The binder covers a surface made mostly of β-strands, where acidic and basic side chains lie among hydrophobic ones, with a loop at one edge. This surface belongs to an ArsA HSP20-like domain-containing protein from an unclassified Methanoregula, and the sequence shown may be just one domain of it.

Target sequence: MTAGRPEENSTFDPPVHISYHGRECHICVDLPDTTEEQIRIDLEKTALTLSIIRDGSVDKKIIRIPGELRLFRKKVTSGVLEIVLEKPVTGG

The binder is a nanobody, and its starting sequence is: QVQLQESGGGLVQAGGSLRLSCAVSGIDASIWNVYWYRQAPGKQRELVAIIFRDGDIHYADSAKGRFTISRDNTKNTVYLQMDNLKPEDTAVYYCNADRPIDEYWGQGTQVTVSS

In silico complex, binder last:
């Protein structure tokens, strides 16, 4: 029995590259034909959800991240999304 | 035990209004992204509206100007107010709540719009 979940017809699994530079975690995602307006990023302690909001659908990708990080910036250039996360500053 | 329960569907004449409710238990809906989807027979499920945990709102083009999503934190409930209904709005409407590692779906409520 498949209670509770509507039928889905697509798989969303874009290529992802992660690199580390000091206190920063850089995540690059290949997202052709996607604008920054369509992109939502949600952070939890060990995961980031990337959501692409289209007119009739939402595509989601969960990216595991180390530790507790915060979003520093995001930018789309030529079909590539760059997300920069950083460790929180102490003392404020 | 997390449960999402949709209600408020039914039969309505074209031009009429309905308010759907998604009653949430087991989690605090105000810190989740909550979605309304719909699915008509023989069609793919389509997004209708989103209320994000930061309070931002998105509507699909088919819903803009006619539907309003809102949240009542005192009742842990998300609403979809549907005005100026059309026969093409006939579908089962589902609510969905997610966070990066968790997702929950309701069972759906039928909306039928007659001409």
């Amino acid at each position: 029995m498949t209670a509770g979940r509507p039928e889905e017809n697509s798989t969303f699994d874009p290529p992802v590259h992660i690199s580390y530079h000091g206190r920063e975690c850089h995540i690059c995602v290949d997202l052709p034909d996607t604008t920054e307006e369509q992109i939502r990023i949600d952070l939890e302690k060990t995961a980031l959800t990337l959501s692409i909001i289209r007119d009739g659908s939402v595509d989601k990708k969960i990216i595991r991240i180390p530790g507790e990080l915060r979003l520093f910036r995001k930018k789309v250039t030529s079909g590539v999304l760059e997300i920069v996360l950083e460790k929180p500053v102490t003392g404020g | 035990q997390v449960q999402l329960q949709e209600s408020g569907g039914g039969l309505v004449q074209a031009g009429g209004s309905l308010r759907l409710s998604c009653a949430v238990s087991g989690i605090d809906a105000s810190i989740w992204n909550v979605y309304w989807y719909r699915q008509a027979p023989g069609k793919q499920r389509e997004l209708v509206a989103i209320i994000f945990r930061d309070g931002d709102i998105h509507y699909a083009d088919s819903a803009k100007g006619r539907f309003t999503i809102s949240r009542d934190n005192t009742k842990n409930t998300v609403y979809l107010q549907m005005d100026n209904l059309k026969p093409e709005d006939t579908a089962v409407y589902y609510c969905n709540a997610d966070r990066p590692i968790d997702e929950y779906w309701g069972q759906g409520t039928q909306v039928t719009v007659s001409s």

All structures and binding outcomes here are computed, with predicted interfaces standing in for measurements. Numbering is sequential along each chain and follows no antibody scheme. Each candidate carries replacements in the binder and is compared with the parent sequence, the best design up to that point.

Problem: In CDR2, R53 forms salt bridges with target D42 and E44 and a hydrogen bond to the backbone of target L43. In CDR3, D98 pairs with target K60. What does R53Q/D98V do?

Solution: Predicted affinity decreases. Q53 only grazes target R40 and D42, and V98 hardly reaches target K60. Neutral side chains cannot form salt bridges, which probably explains the loss, though the share of each replacement is unknown.

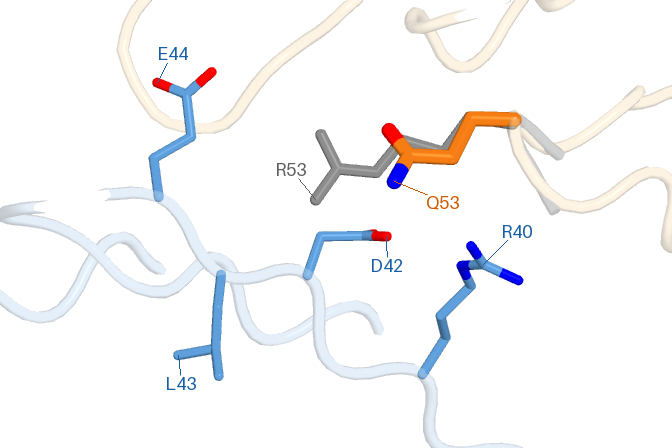
R53Q beside target R40, D42, L43 and E44, with the old side chain gray, the new one orange and the target's residues blue. Each close-up shows one of several predicted models, with close polar atoms joined by dashes; a bond that most other predictions lack is treated as absent in the text.

Problem: Y35 in CDR1 rests against target V58 and K60, and F52 in CDR2 against target R40 and I53. How does Y35R/F52Y fare?

Solution: Predicted affinity decreases sharply, and the complex cannot be modelled with confidence, so the new contacts are unknown. Arginine may be unwelcome beside the target's positive K60, and the added hydroxyl may not fit at binder position 52.

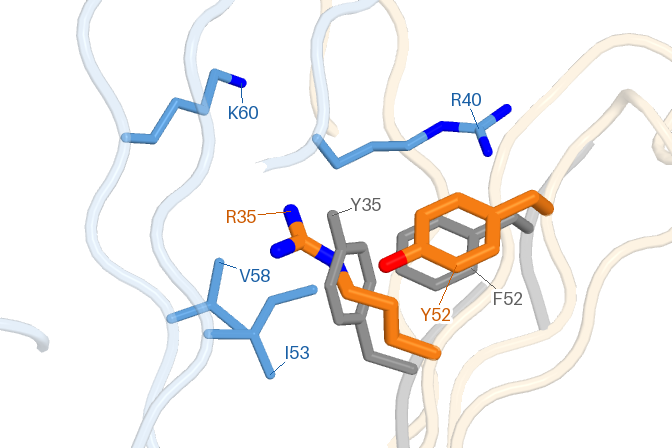
F52Y and Y35R with target R40, I53, V58 and K60.

Problem: I50 and F52, both in CDR2, lie against target I53, and F52 also meets target R40. What follows from I50G/F52Y?

Solution: There is a large decrease in predicted affinity, and no reliable binding arrangement emerges. Glycine removes a hydrophobic side chain while tyrosine adds a polar group, so both could spoil the packing around target I53.

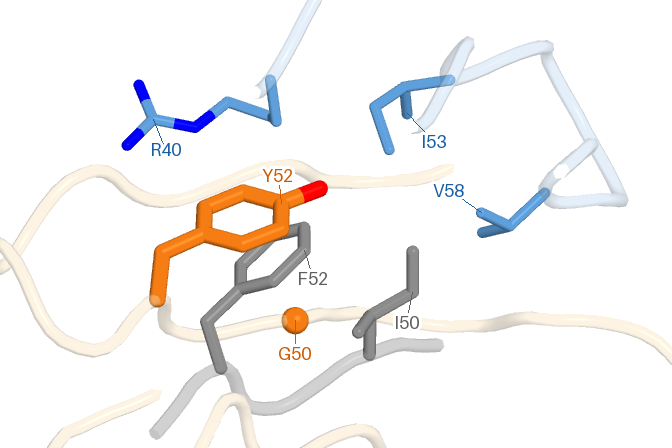
F52Y and I50G with target R40, I53 and V58.

Problem: D54 in CDR2 makes a salt bridge with target R40, as D98 does with target K60. What happens with D54Y/D98E?

Solution: This candidate decreases predicted affinity. Y54 loses the pairing and only brushes target D42. E98 still pairs with target K60, but the longer side chain brings its negative charge near target D42, and binder R53 loses its bridge to target E44. The likely cost is a disturbed network of charges.

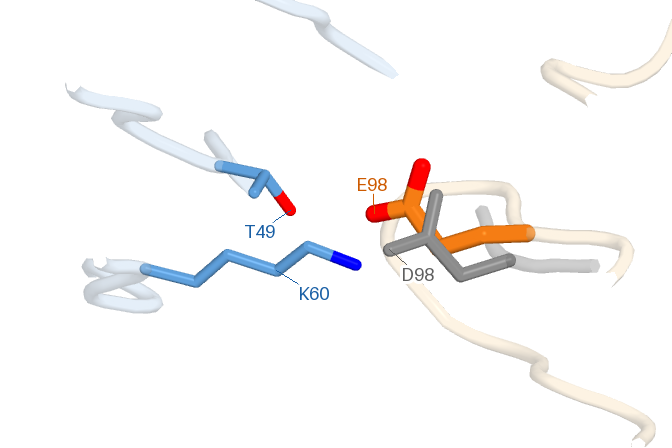
D98E with target T49 and K60.

Problem: Y35 leans on target V58 and K60, and F52 on target R40 and I53. What is the effect of Y35R/F52S?

Solution: Predicted affinity decreases steeply, with no dependable model of the complex. Serine offers little of phenylalanine's nonpolar surface, and losing both aromatic rings probably leaves the interface poorly packed.

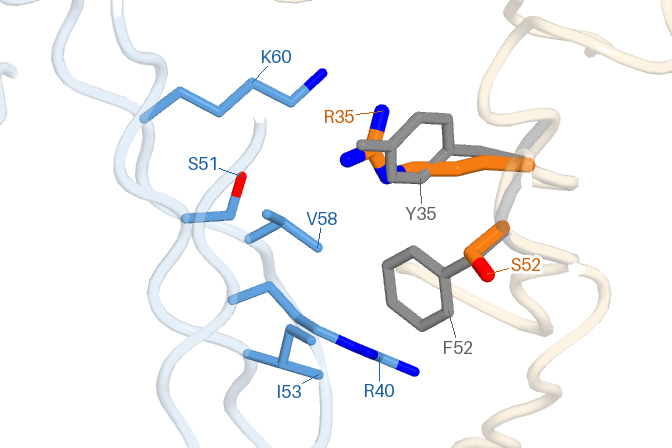
Y35R and F52S laid onto the parent's pose, with target R40, S51, I53, V58 and K60.

Problem: In CDR2, D56 makes only glancing contact with target R40, while H58 sits against target I53. How does D56I/H58K compare?

Solution: Predicted affinity increases, and this candidate becomes the parent sequence. K58 hydrogen-bonds to the backbone of target E37, I56 remains marginal to target R40, and binder Y35 slips off target V58. Lysine's reach toward a backbone carbonyl may help, as may removing an acid that has no firm partner.

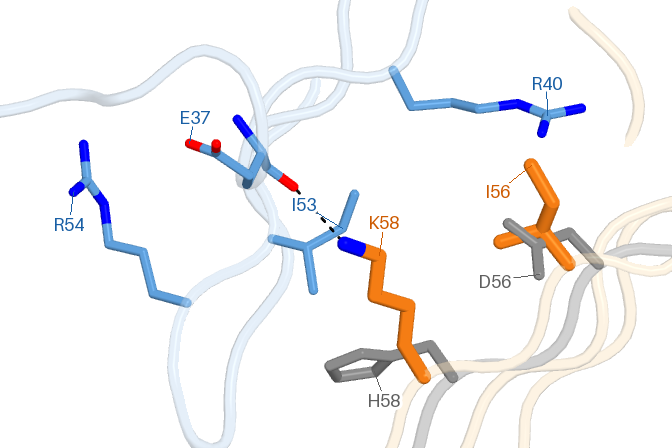
H58K and D56I with target E37, R40, I53 and R54.

Problem: In CDR3, I101 skims target A47 and R64, and D102 has no lasting contact. What comes of I101V/D102V?

Solution: Predicted affinity is essentially unchanged, so the parent sequence stays. V101 settles against target I62, while V102 still finds no partner. The small new hydrophobic contact apparently adds little in this pairing.

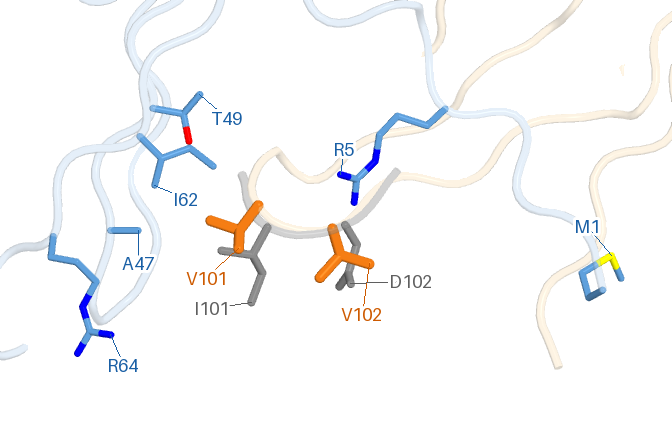
I101V and D102V with target M1, R5, A47, T49, I62 and R64.

Problem: P100 in CDR3 lies against target D42, E44 and T49, and I101 lightly touches target A47 and R64. What does P100K/I101V bring?

Solution: Predicted affinity holds about level, and the replacements are not kept. K100 rests on target E44 without forming a salt bridge, and V101 again meets target I62. Binder Y35 regains target V58, but binder K58 loses its bond to target E37, so gains and losses may cancel.

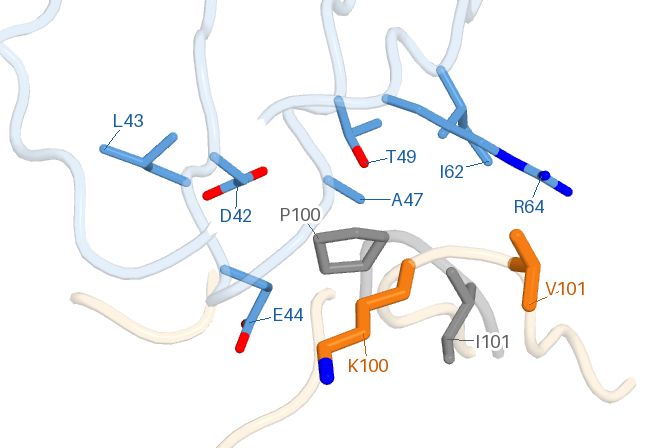
P100K and I101V with target D42, L43, E44, A47, T49, I62 and R64.

Problem: I101 is in faint contact with target A47 and R64, and Y104, also in CDR3, has no regular partner. Where does I101Y/Y104A lead?

Solution: It increases predicted affinity and becomes the parent sequence. Y101 lies against target I62, while A104 stays clear of the target. Binder P100 gains contact with target A47, and binder Y35 takes over target V58 from binder L47. Valine also reaches target I62 without an overall gain, so the broader ring may be what helps, although Y104A could contribute.

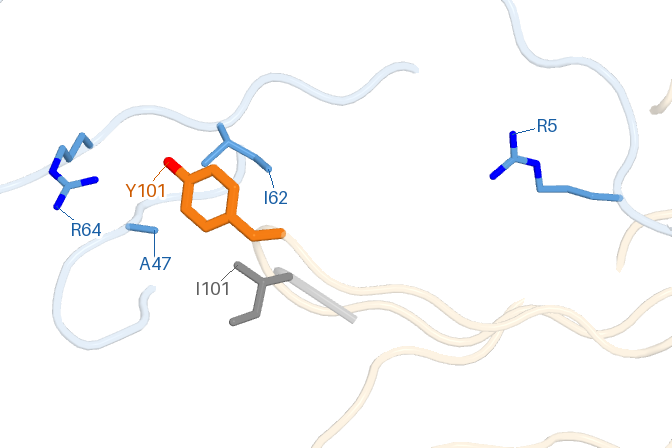
I101Y with target R5, A47, I62 and R64.

Problem: Y35 now hydrogen-bonds to target K60 as well as resting on it and on target V58. I56 just grazes target R40. What results from Y35R/I56L?

Solution: Predicted affinity decreases greatly. R35 keeps target V58 but loses target K60, and L56 is as peripheral as before. Binder I50 also leaves target I53, and binder R53 loses its bridge to target D42. Since I56L is conservative, the likelier cause is exchanging the tyrosine for a positive charge near a target lysine.

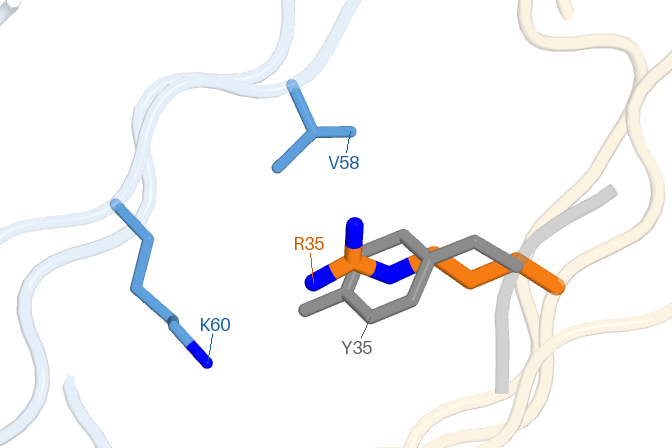
Y35R with target V58 and K60.

Problem: D54 pairs with target R40, and R99 in CDR3 pairs with target E44. How does D54A/R99K turn out?

Solution: A large decrease in predicted affinity follows, and the binder's placement becomes uncertain. Alanine cannot form a salt bridge, and lysine, though still positive, lacks arginine's reach and broad hydrogen-bonding tip. Either could be responsible.

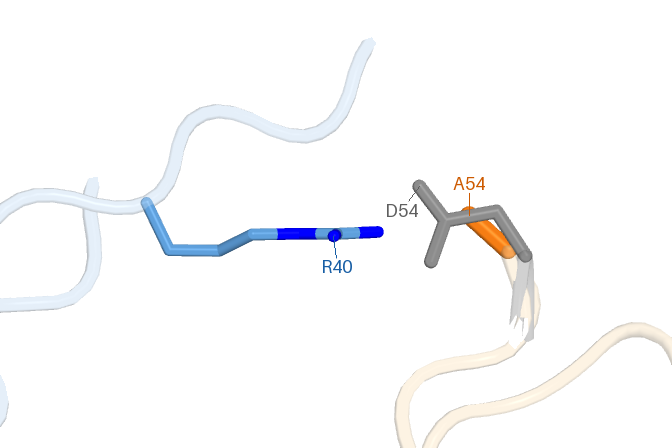
D54A laid onto the parent's pose, with target R40.

Problem: Y35 contacts target V58 and hydrogen-bonds to target K60, while Y101 rests on target I62. What does Y35V/Y101F change?

Solution: Predicted affinity decreases by a wide margin. V35 has no stable contact, and binder I50 comes off target I53, even though F101 spreads across target A47, I62 and R64. With position 101 still well packed, suspicion falls on valine being too short to do the work of Y35.

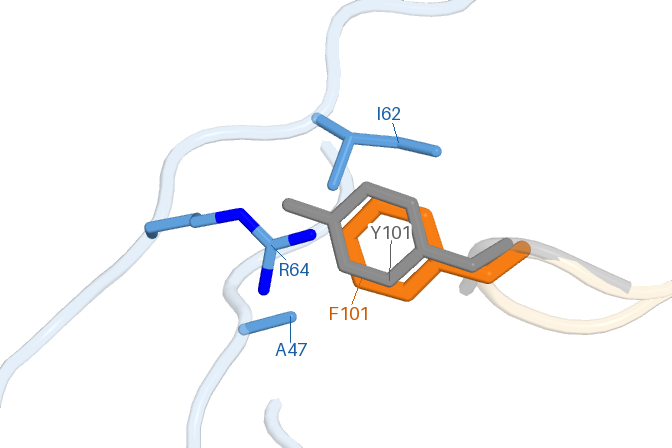
Y101F with target A47, I62 and R64.

Problem: N33 in CDR1 hydrogen-bonds to target D42, and R99 forms a salt bridge with target E44. What is the result of N33Y/R99D?

Solution: The decrease in predicted affinity is large. Y33 keeps the hydrogen bond and lies against target D42 and T49, but D99 makes no lasting contact. Binder R53 loses its bridge to target D42, and binder Y35 no longer rests on target K60. Reversing the charge opposite target E44 is a plausible cause, and the bulkier Y33 may also crowd its neighbors.

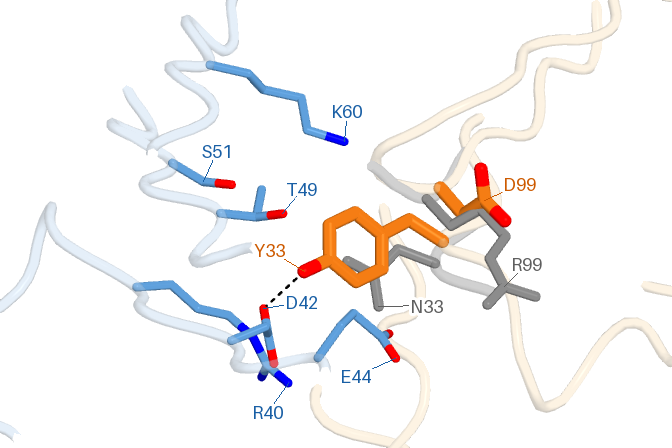
N33Y and R99D with target R40, D42, E44, T49, S51 and K60.

Problem: Y35 touches target V58 and K60, hydrogen-bonding to the latter, and D54 pairs with target R40. What happens with Y35F/D54S?

Solution: Predicted affinity decreases severely, and no trustworthy complex is modelled. Phenylalanine keeps the ring but lacks the hydroxyl, and serine lacks the charge. Removing both polar anchors may explain the result, but it does not show which matters more.

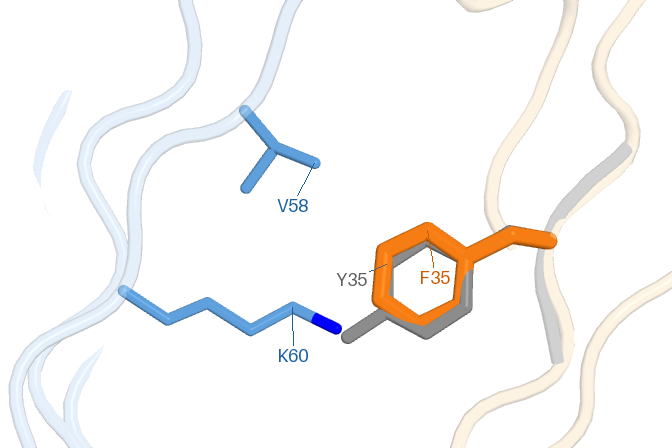
Y35F laid onto the parent's pose, with target V58 and K60.

Problem: F52 sits against target R40 and I53, while N96 in CDR3 scarcely reaches target K60. How does F52K/N96I perform?

Solution: Here predicted affinity decreases heavily, leaving the binding arrangement unresolved. Lysine would give up the ring and bring a positive charge near target R40, a likely mismatch. The role of N96I cannot be separated out.

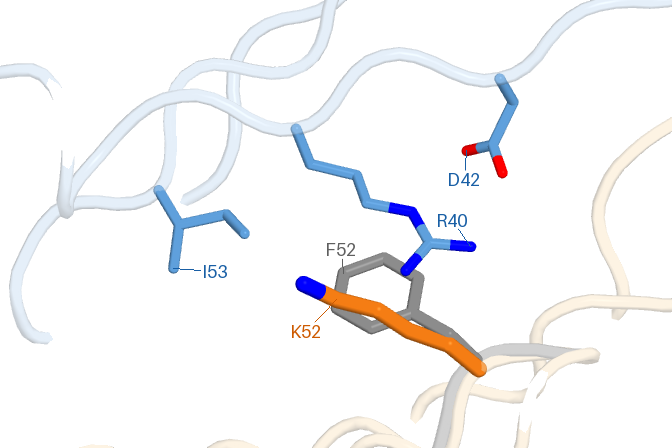
F52K laid onto the parent's pose, with target R40, D42 and I53.

Problem: I31 in CDR1 has no consistent contact, and P100 now rests on target E44 and A47. What follows from I31L/P100G?

Solution: An increase in predicted affinity makes this candidate the parent sequence. L31 remains off the target, and G100 only skims target E44, A47, T49 and I62. Binder R99 now lies against target E44 in addition to pairing with it. Glycine's flexibility may let CDR3 settle closer, though an indirect effect of I31L is possible.

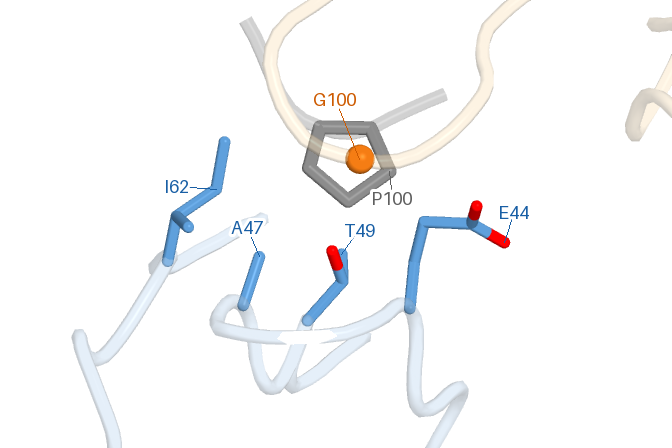
P100G with target E44, A47, T49 and I62.

Problem: I50 meets target I53, and F52 meets both target I53 and R40. What does I50Y/F52D do?

Solution: Predicted affinity decreases substantially. Y50 still touches target I53, but D52 touches only target R40, without a salt bridge. Binder K58 recovers its bond to target E37, while binder Y35 loses its bond to target K60 and binder D98 comes near the like-charged target D42. The missing ring at 52 and extra bulk at 50 may both disturb the fit.

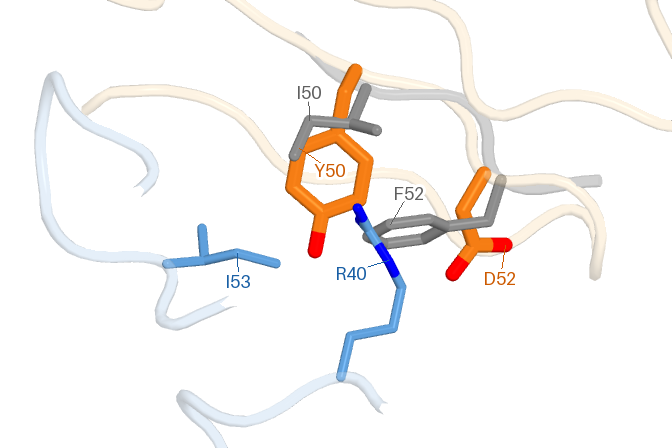
F52D and I50Y with target R40 and I53.

The best design overall carries I31L/D56I/H58K/P100G/I101Y/Y104A. Its predicted affinity is far above that of the starting sequence, and its interface is modelled with confidence.

Final sequence: QVQLQESGGGLVQAGGSLRLSCAVSGIDASLWNVYWYRQAPGKQRELVAIIFRDGIIKYADSAKGRFTISRDNTKNTVYLQMDNLKPEDTAVYYCNADRGYDEAWGQGTQVTVSS

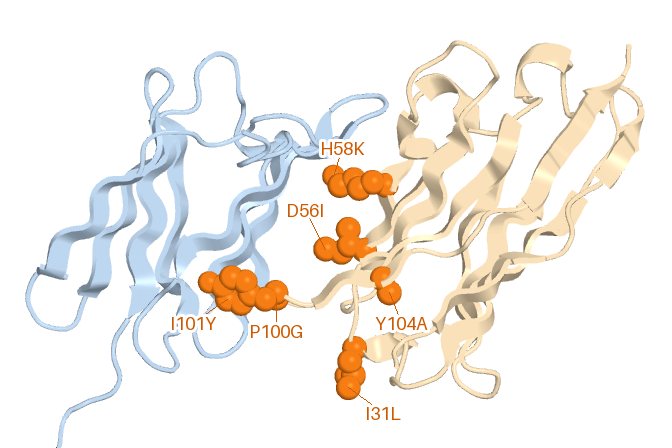
The whole final complex, with the target pale blue, the binder pale orange and the side chains that differ from the start as orange spheres.

Against this target, the predictions favor matched charges around a hydrophobic patch. Binder R53 and R99 answer the acidic target D42 and E44, with binder N33 adding a hydrogen bond to target D42. Binder D54 and D98 answer the basic target R40 and K60. Binder I50 and F52 supply nonpolar cover for target I53, and binder Y35 offers a ring and a hydroxyl to target K60. In the framework, L47 and D61 hold the target loop at G56 and D55 through backbone hydrogen bonds, though neither is varied here.

The predicted gains come at the margins, with an aromatic ring at binder position 101 over target A47 and I62, glycine at 100, and isoleucine and lysine at 56 and 58. Because replacements come in pairs, these individual preferences remain inferences. The predictions argue against removing or reversing the paired charges, and even conservative replacements there appear only in candidates that fare worse. Above all, they favor keeping Y35 and F52, since every candidate that replaces either shows a large decrease in predicted affinity.